User: The target is a LysR substrate-binding domain-containing protein from Pseudomonadota.

Target sequence: MSRGPSASLSRALCRAAEGAGTQVEIVTADATDWTSATFVGARHHIRLIAPASVALDSWLALLPMADIVVPGHVVAEISLVRSQAASHLPVEIGLSALTLAA

Starting minibinder sequence: SPRRERERRERLKAMLRDLHWLVRRNARRSERALELAARVARELFPEFAQAAAIILKVDAGPKIPEGLAELDRLYRRTQQ

Predicted starting complex, target first:
């Protein structure tokens, strides 16, 4: 179920992957509301899959520090876990992100 | 009342910690995050706008704790 900018974040991730020379598929994208004393936003959990490649691994290494642009929001945190059950199967990426309404 | 004033001060401190967290997390990653932090500081702390802007624009790395201490000192002065 989409909350806040979930669809926009997913699109931004797909565009960033293409720019890095790989392609990802969004398998699931879940978000929950998040607030602090100052900010209102959402925590996202996104599962992605992609063919194994050097481009994918290079992109994933840079992604936690990348400036992912989602209009009207700030992507304040990105982390991920990469896994692959076998070398002939797609790589699976578990991505967590925090977005703040701007 | 003294209780209400203490609660307001603690809320402002929590907001300053949020701003510091955002700046620390994003200083070399996202100019949009820094811009958000500066805008929010101006809106929530109009009497501290200059100090907040200095802290958010020049406090990268080791200077951030000094900037937060300066904001806390300025806040206490405006309260008494």
């Amino acid at each position: 179920m989409s909350r806040g900018p979930s669809a926009s974040l997913s699109r931004a991730l797909c565009r960033a992957a293409e720019g890095a020379g790989t392609q990802v598929e969004i398998v699931t994208a879940d978000a929950t509301d998040w607030t602090s004393a100052t900010f209102v936003g959402a925590r996202h959990h996104i599962r992605l899959i992609a063919p194994a490649s050097v481009a994918l691994d290079s992109w994933l290494a840079l992604l936690p520090m990348a400036d992912i642009v989602v209009p009207g929001h700030v992507v304040a945190e990105i982390s991920l876990v990469r896994s692959q059950a076998a070398s002939h199967l797609p790589v699976e990426i578990g991505l967590s992100a925090l977005t703040l309404a701007a | 009342s003294p209780r209400r004033e203490r609660e307001r001060r603690e809320r402002l401190k929590a907001m300053l910690r949020d701003l510091h967290w955002l700046v620390r997390r994003n200083a070399r990653r996202s100019e949009r995050a820094l811009e958000l932090a500066a805008r929010v500081a101006r809106e929530l702390f109009p009497e501290f706008a200059q100090a907040a802007a200095i802290i958010l624009k020049v406090d990268a790395g080791p200077k951030i704790p000094e900037g937060l201490a300066e904001l806390d000192r300025l806040y206490r002065r405006t309260q008494q």

All structures and outcomes here are computed predictions, not experimental measurements.

The first trial makes Asp18Val and Arg29Lys in the binder. Asp18, in helix 1, hydrogen-bonds to target Ser36, Ala37 and Thr38 and lies against Phe39. Arg29, in the following loop, touches target Met65 and hydrogen-bonds to the backbone of Ala66, Val75 and Ala76. Does the pair hurt or help binding?

Reply: It hurts predicted binding badly, leaving no reliable bound structure. Valine cannot form aspartate's side-chain hydrogen bonds, and lysine offers fewer than arginine, so either mutation could be responsible.

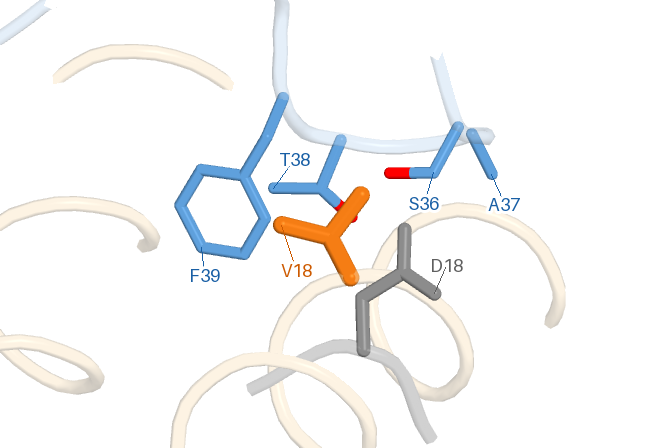
Asp18Val is overlaid on the starting pose, with the old side chain gray, the new one orange, and target Ser36, Ala37, Thr38 and Phe39 blue. These views use one predicted model apiece and draw its polar contacts as dashes; the discussion ignores those that don't recur across predictions.

User: Binder Leu36, in helix 2, rests against target Phe39, Val74 and Leu100. True or false: compared with the starting design, still the incumbent, Leu36Arg changes binding very little.

Reply: False; predicted binding deteriorates sharply. The binder cannot be placed with confidence, probably because this hydrophobic patch accommodates a long, charged side chain poorly.

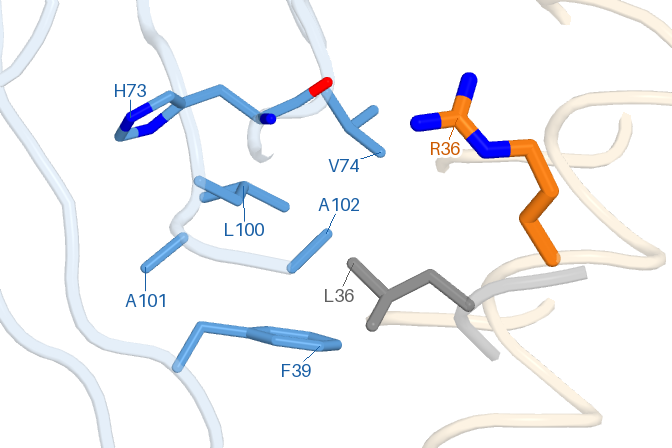
Leu36Arg is overlaid on the starting pose near target Phe39, Val74 and Leu100.

User: Also in binder helix 2, Ala33 grazes target Val74, and Arg39 hydrogen-bonds to the backbone of target Ala102. If Ala33Phe and Arg39Tyr were the only differences from the incumbent, would binding remain the same?

Reply: No, it is expected to decrease greatly, and no dependable complex emerges. Phenylalanine may crowd the interface, or tyrosine may lose the backbone bond; the trial cannot separate them.

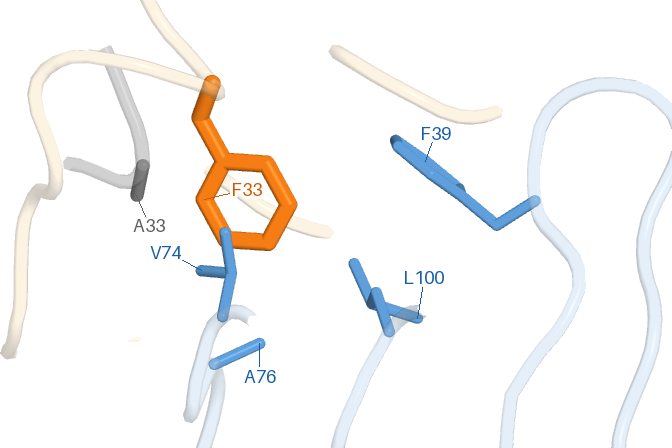
Ala33Phe is shown with target Phe39, Val74, Ala76 and Leu100.

User: Binder Asn26, in helix 1, brushes target Val75 and Ala76, whose backbone binder Arg29 engages. Judge the variant with Asn26Tyr and Arg29Asn: does binding drop?

Reply: Yes, modelled binding drops. Tyr26 lies against target Ala76 and Glu77 and bonds to the Ala76 backbone, while Asn29 bonds only to the backbone of target Met65. Binder Val40 gains contact with target Thr38, but binder Trp21 and Arg25 lose their hydrogen bond and salt bridge to Glu77. The polar losses seem to outweigh the gains.

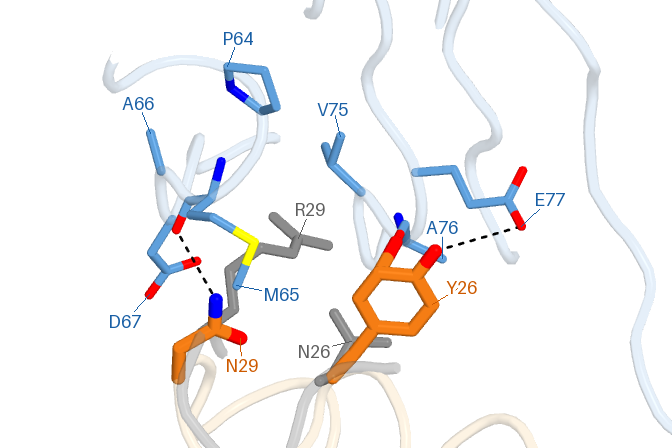
Arg29Asn and Asn26Tyr are shown with target Met65, Ala66, Val75, Ala76 and Glu77.

User: Binder Met15, in helix 1, touches target Ala37 and bonds through its own backbone to target Thr38. Binder Glu31, in helix 2, has no consistent target contact. Should Met15Gln with Glu31Asp be avoided?

Reply: No, the pair boosts predicted binding, and this variant becomes the incumbent. Gln15 keeps methionine's contacts, and Asp31 just reaches target Asp67. Binder Arg32 and Arg39 lose their bonds to the backbone of target His73 and Ala102, respectively. These contacts don't explain the gain, and neither mutation can be credited alone.

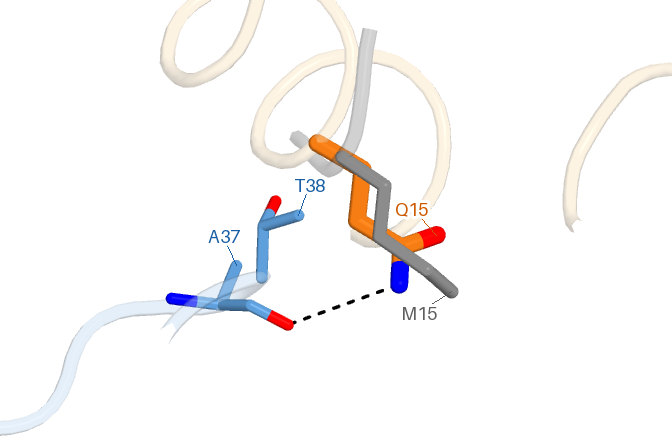
Met15Gln is shown with target Ala37 and Thr38.

User: Binder Asp18 still bonds to the target's Ser36–Thr38 loop, and binder Leu36 sits on target Phe39, Val74 and Leu100. After Asp18Ile and Leu36Val, does the binder bind more or less avidly?

Reply: Far less avidly, the prediction suggests, with no trustworthy docked structure. Isoleucine has no polar group for the loop, and valine may be too short to fill leucine's place.

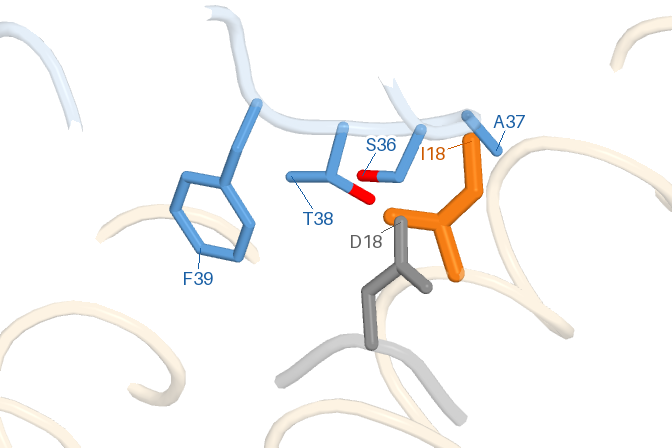
Asp18Ile is overlaid on the incumbent's pose beside target Ser36 through Phe39.

User: Binder Leu22, in helix 1, nestles against target Phe39 and Leu100. Say whether Leu22Arg hurts or helps binding.

Reply: It hurts computed binding severely, and the binder's placement becomes uncertain. As at binder position 36, the likely cost is burying a charge against hydrophobic side chains.

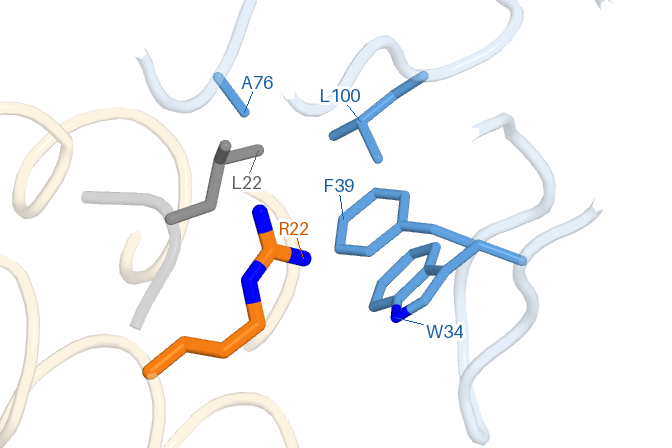
Leu22Arg is overlaid on the incumbent's pose near target Trp34, Phe39, Ala76 and Leu100.

User: The incumbent's Arg32, in helix 2, forms a salt bridge with target Asp67 and leans on target Val69. True or false: Arg32Trp changes binding very little.

Reply: False; modelled binding deteriorates greatly. Tryptophan only skims target Asp67, Val69 and Val74, and binder Asn26 loses a hydrogen bond to the backbone of target Ala76. Aromatic bulk apparently cannot replace a positive charge beside Asp67.

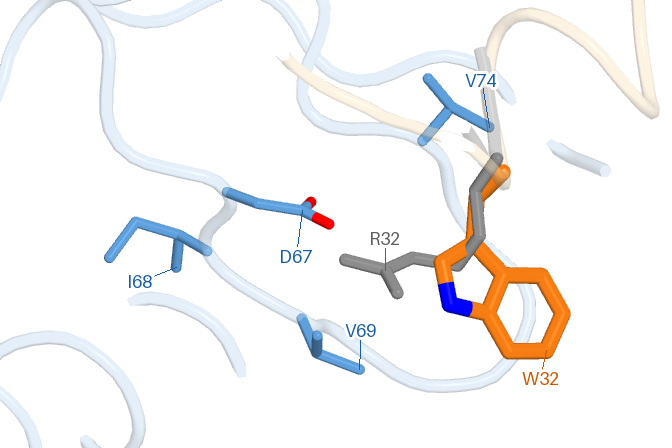
Arg32Trp is shown with target Asp67, Ile68, Val69 and Val74.

User: Return to binder Asp18 and its bonds to target Ser36, Ala37 and Thr38. If Asp18Leu were the only difference from the incumbent, would binding remain the same?

Reply: No, it is predicted to decrease steeply, with no convincing bound arrangement. This trial isolates position 18. Leucine branches much like aspartate, which suggests that the target loop's hydroxyls and backbone amides need the carboxylate as a partner.

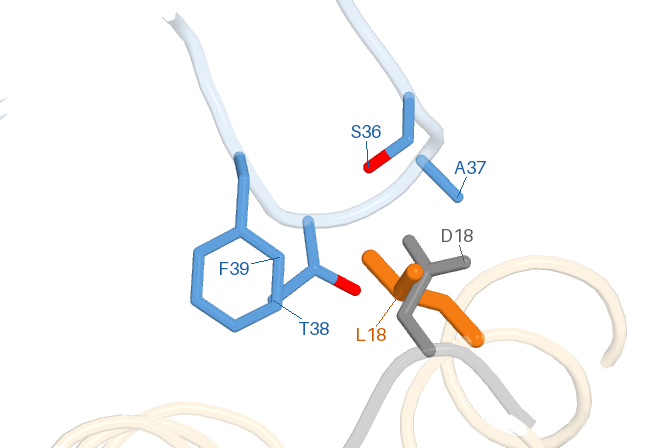
Asp18Leu is overlaid on the incumbent's pose beside target Ser36 through Phe39.

User: Asp18Pro and Arg32Tyr replace that same loop partner and the binder arginine that meets target Asp67 and Val69. Judge this variant: does binding drop?

Reply: Yes, computed binding drops heavily, and the complex is too uncertain to read contacts from. Both positions lose their charge, and proline may also distort helix 1.

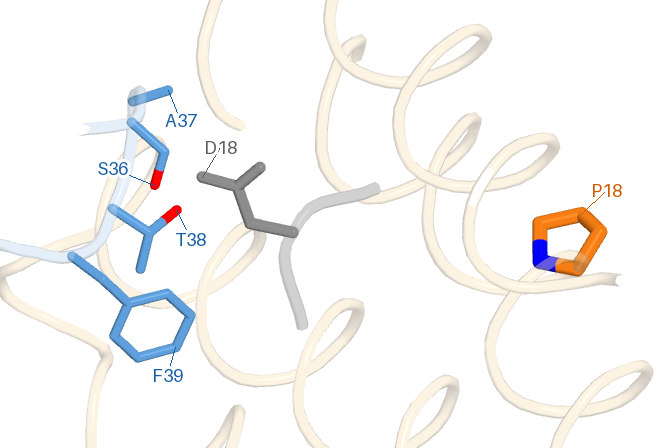
Asp18Pro is overlaid on the incumbent's pose beside target Ser36 through Phe39.

User: Binder Asp18 engages the target's Ser36–Thr38 loop, while binder Ala33 lightly touches target Val74. Should Asp18Asn with Ala33Gly be avoided?

Reply: Yes, predicted binding drops a long way, and no clear binding mode remains. Asparagine is similar in size but uncharged, so it may accept the loop's hydrogen bonds less well. Glycine could also loosen helix 2, leaving the cause unresolved.

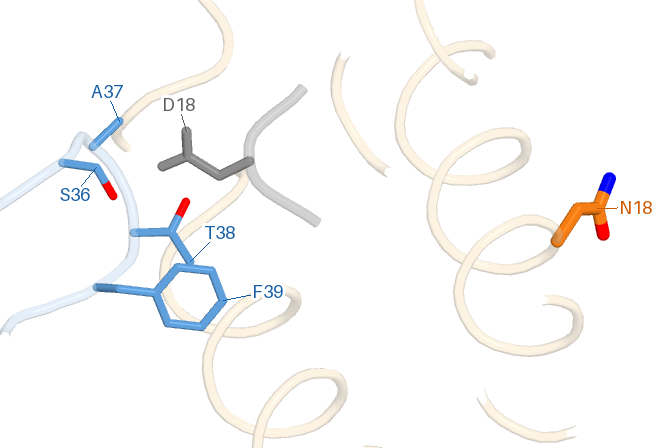
Asp18Asn is overlaid on the incumbent's pose beside target Ser36 through Phe39.

User: Binder Leu22 contacts target Phe39 and Leu100. Binder Arg29 touches target Met65 and bonds to the backbone of Ala66 and Val75. After Leu22His and Arg29Leu, does the binder bind more or less avidly?

Reply: Much less avidly, by prediction, and without a reliable placement. Histidine may be too polar for the hydrophobic patch, while leucine's side chain cannot donate arginine's hydrogen bonds.

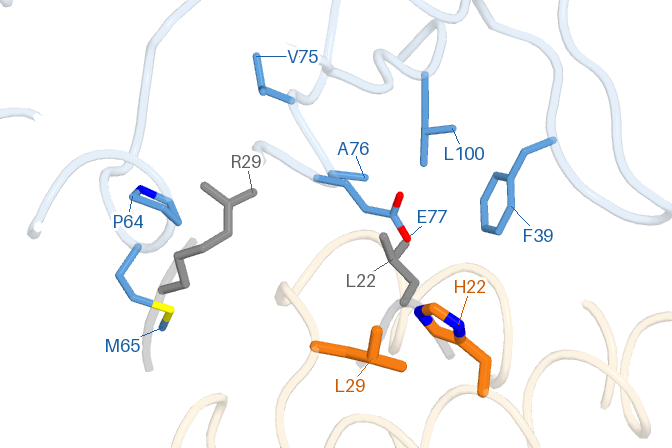
Arg29Leu and Leu22His are overlaid on the incumbent's pose near target Phe39, Met65, Val75 and Leu100.

User: Binder Val40, in helix 2, grazes target Thr38 and Phe39. Binder Phe45, in a loop, has no lasting target contact. Say whether Val40Arg with Phe45Gly hurts or helps binding.

Reply: The pair helps predicted binding, and both mutations join the incumbent. Arg40 lies against target Thr38 and Phe39 and hydrogen-bonds to the Thr38 backbone. Binder Leu19 also settles against Thr38, while Gly45 makes no regular contact. Arginine's longer reach is a plausible explanation, though the trial does not isolate it.

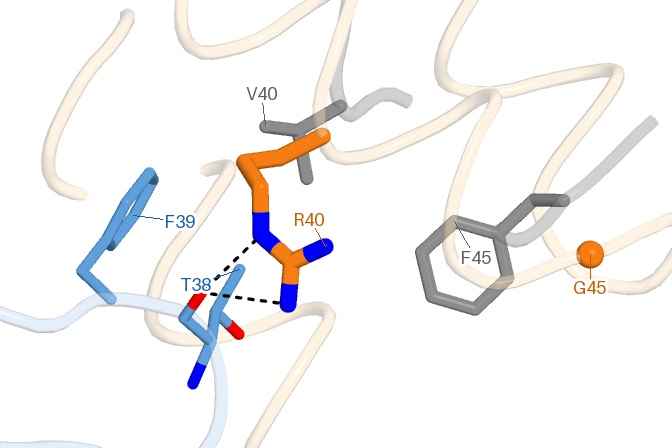
Val40Arg and Phe45Gly are shown with target Thr38 and Phe39.

User: Binder Arg28, in the loop between helices 1 and 2, makes no persistent target contact. True or false: compared with the incumbent, Arg28Tyr changes binding very little.

Reply: False; modelled binding improves, and Tyr28 is carried forward. It only brushes target Met65. An aromatic ring may suit that methionine, but so light a contact does not fully explain the gain.

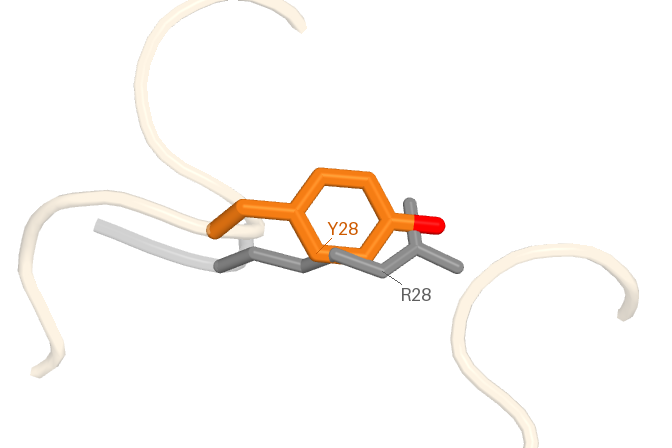
Arg28Tyr is shown with no target residue close enough to be drawn.

User: Binder Asp18 retains its bonds to the target's Ser36–Thr38 loop. Binder Arg32 touches target Val69 and holds target Asp67 by a salt bridge and a bond to its backbone. If Asp18Ala and Arg32Met were the only differences from the incumbent, would binding remain the same?

Reply: No, it is expected to decrease sharply. Neither new residue keeps a stable target contact. Binder Trp21 loses its contact with target Phe39 and its bond to target Glu77, and binder Arg25 no longer rests against Glu77. Removing both polar anchors probably unsettles the wider interface.

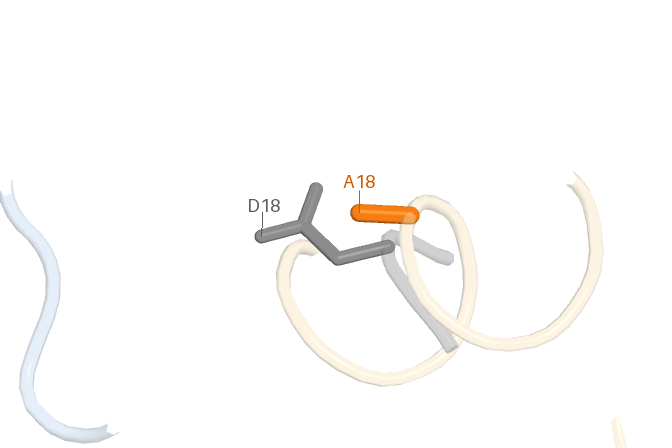
Asp18Ala is shown with the old binder overlaid on the new pose and no target residue close enough to be drawn.

User: In binder helix 1, Ala14 skims target Ala37 and Thr38, while Gln15 touches Ala37 and bonds through its backbone to Thr38. Judge the variant with Ala14Leu and Gln15Leu: does binding drop?

Reply: Yes, predicted binding drops greatly. Leu14 remains a glancing contact, and Leu15 keeps glutamine's contacts while also pressing against target Thr38. Binder Trp21 loses its contact with target Phe39, which may contribute, but these small changes hardly explain so large a fall.

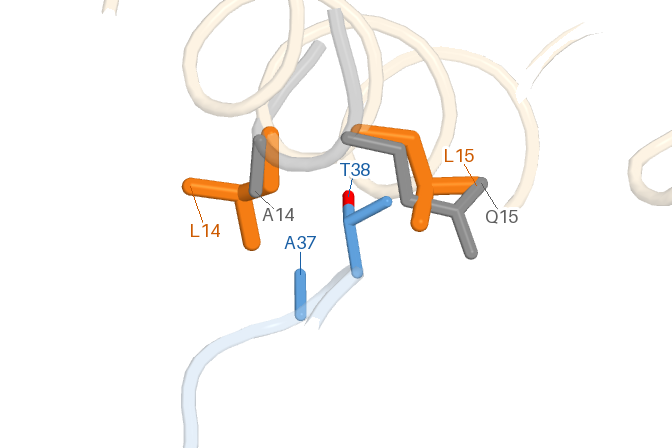
Gln15Leu and Ala14Leu are shown with target Ala37 and Thr38.

User: Which design is best overall, and what does this target want from a binder?

Reply: The best carries Met15Gln, Arg28Tyr, Glu31Asp, Val40Arg and Phe45Gly. It has a confidently modelled interface and is predicted to bind far better than the start.

Final sequence: SPRRERERRERLKAQLRDLHWLVRRNAYRSDRALELAARRARELGPEFAQAAAIILKVDAGPKIPEGLAELDRLYRRTQQ

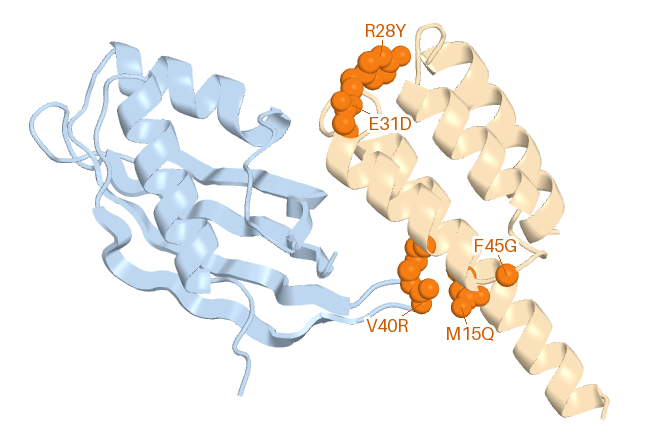
The final complex is shown with the target pale blue, the binder pale orange and the side chains that differ from the start as orange spheres.

The predictions favor a hydrophobic center surrounded by polar anchors. Binder Leu22 and Leu36 together cover the target patch formed by Phe39, Val74 and Leu100. Around them, binder Asp18 offers a carboxylate to the target's Ser36–Thr38 loop, binder Arg32 pairs with target Asp67, and binder Arg29 donates hydrogen bonds to the target backbone. Binder Trp21 and Arg25 engage target Glu77, though no trial mutates them.

At the binder's edges, the predictions favor Tyr28 on its own, Gln15 together with Asp31, and Arg40 together with Gly45. They argue against arginine at 22 or 36, tryptophan at 32, and paired leucines at 14 and 15. Every variant lacking Asp18 also fares far worse. Replacing Arg29 or Ala33 looks risky too, although that evidence comes only from combined mutations.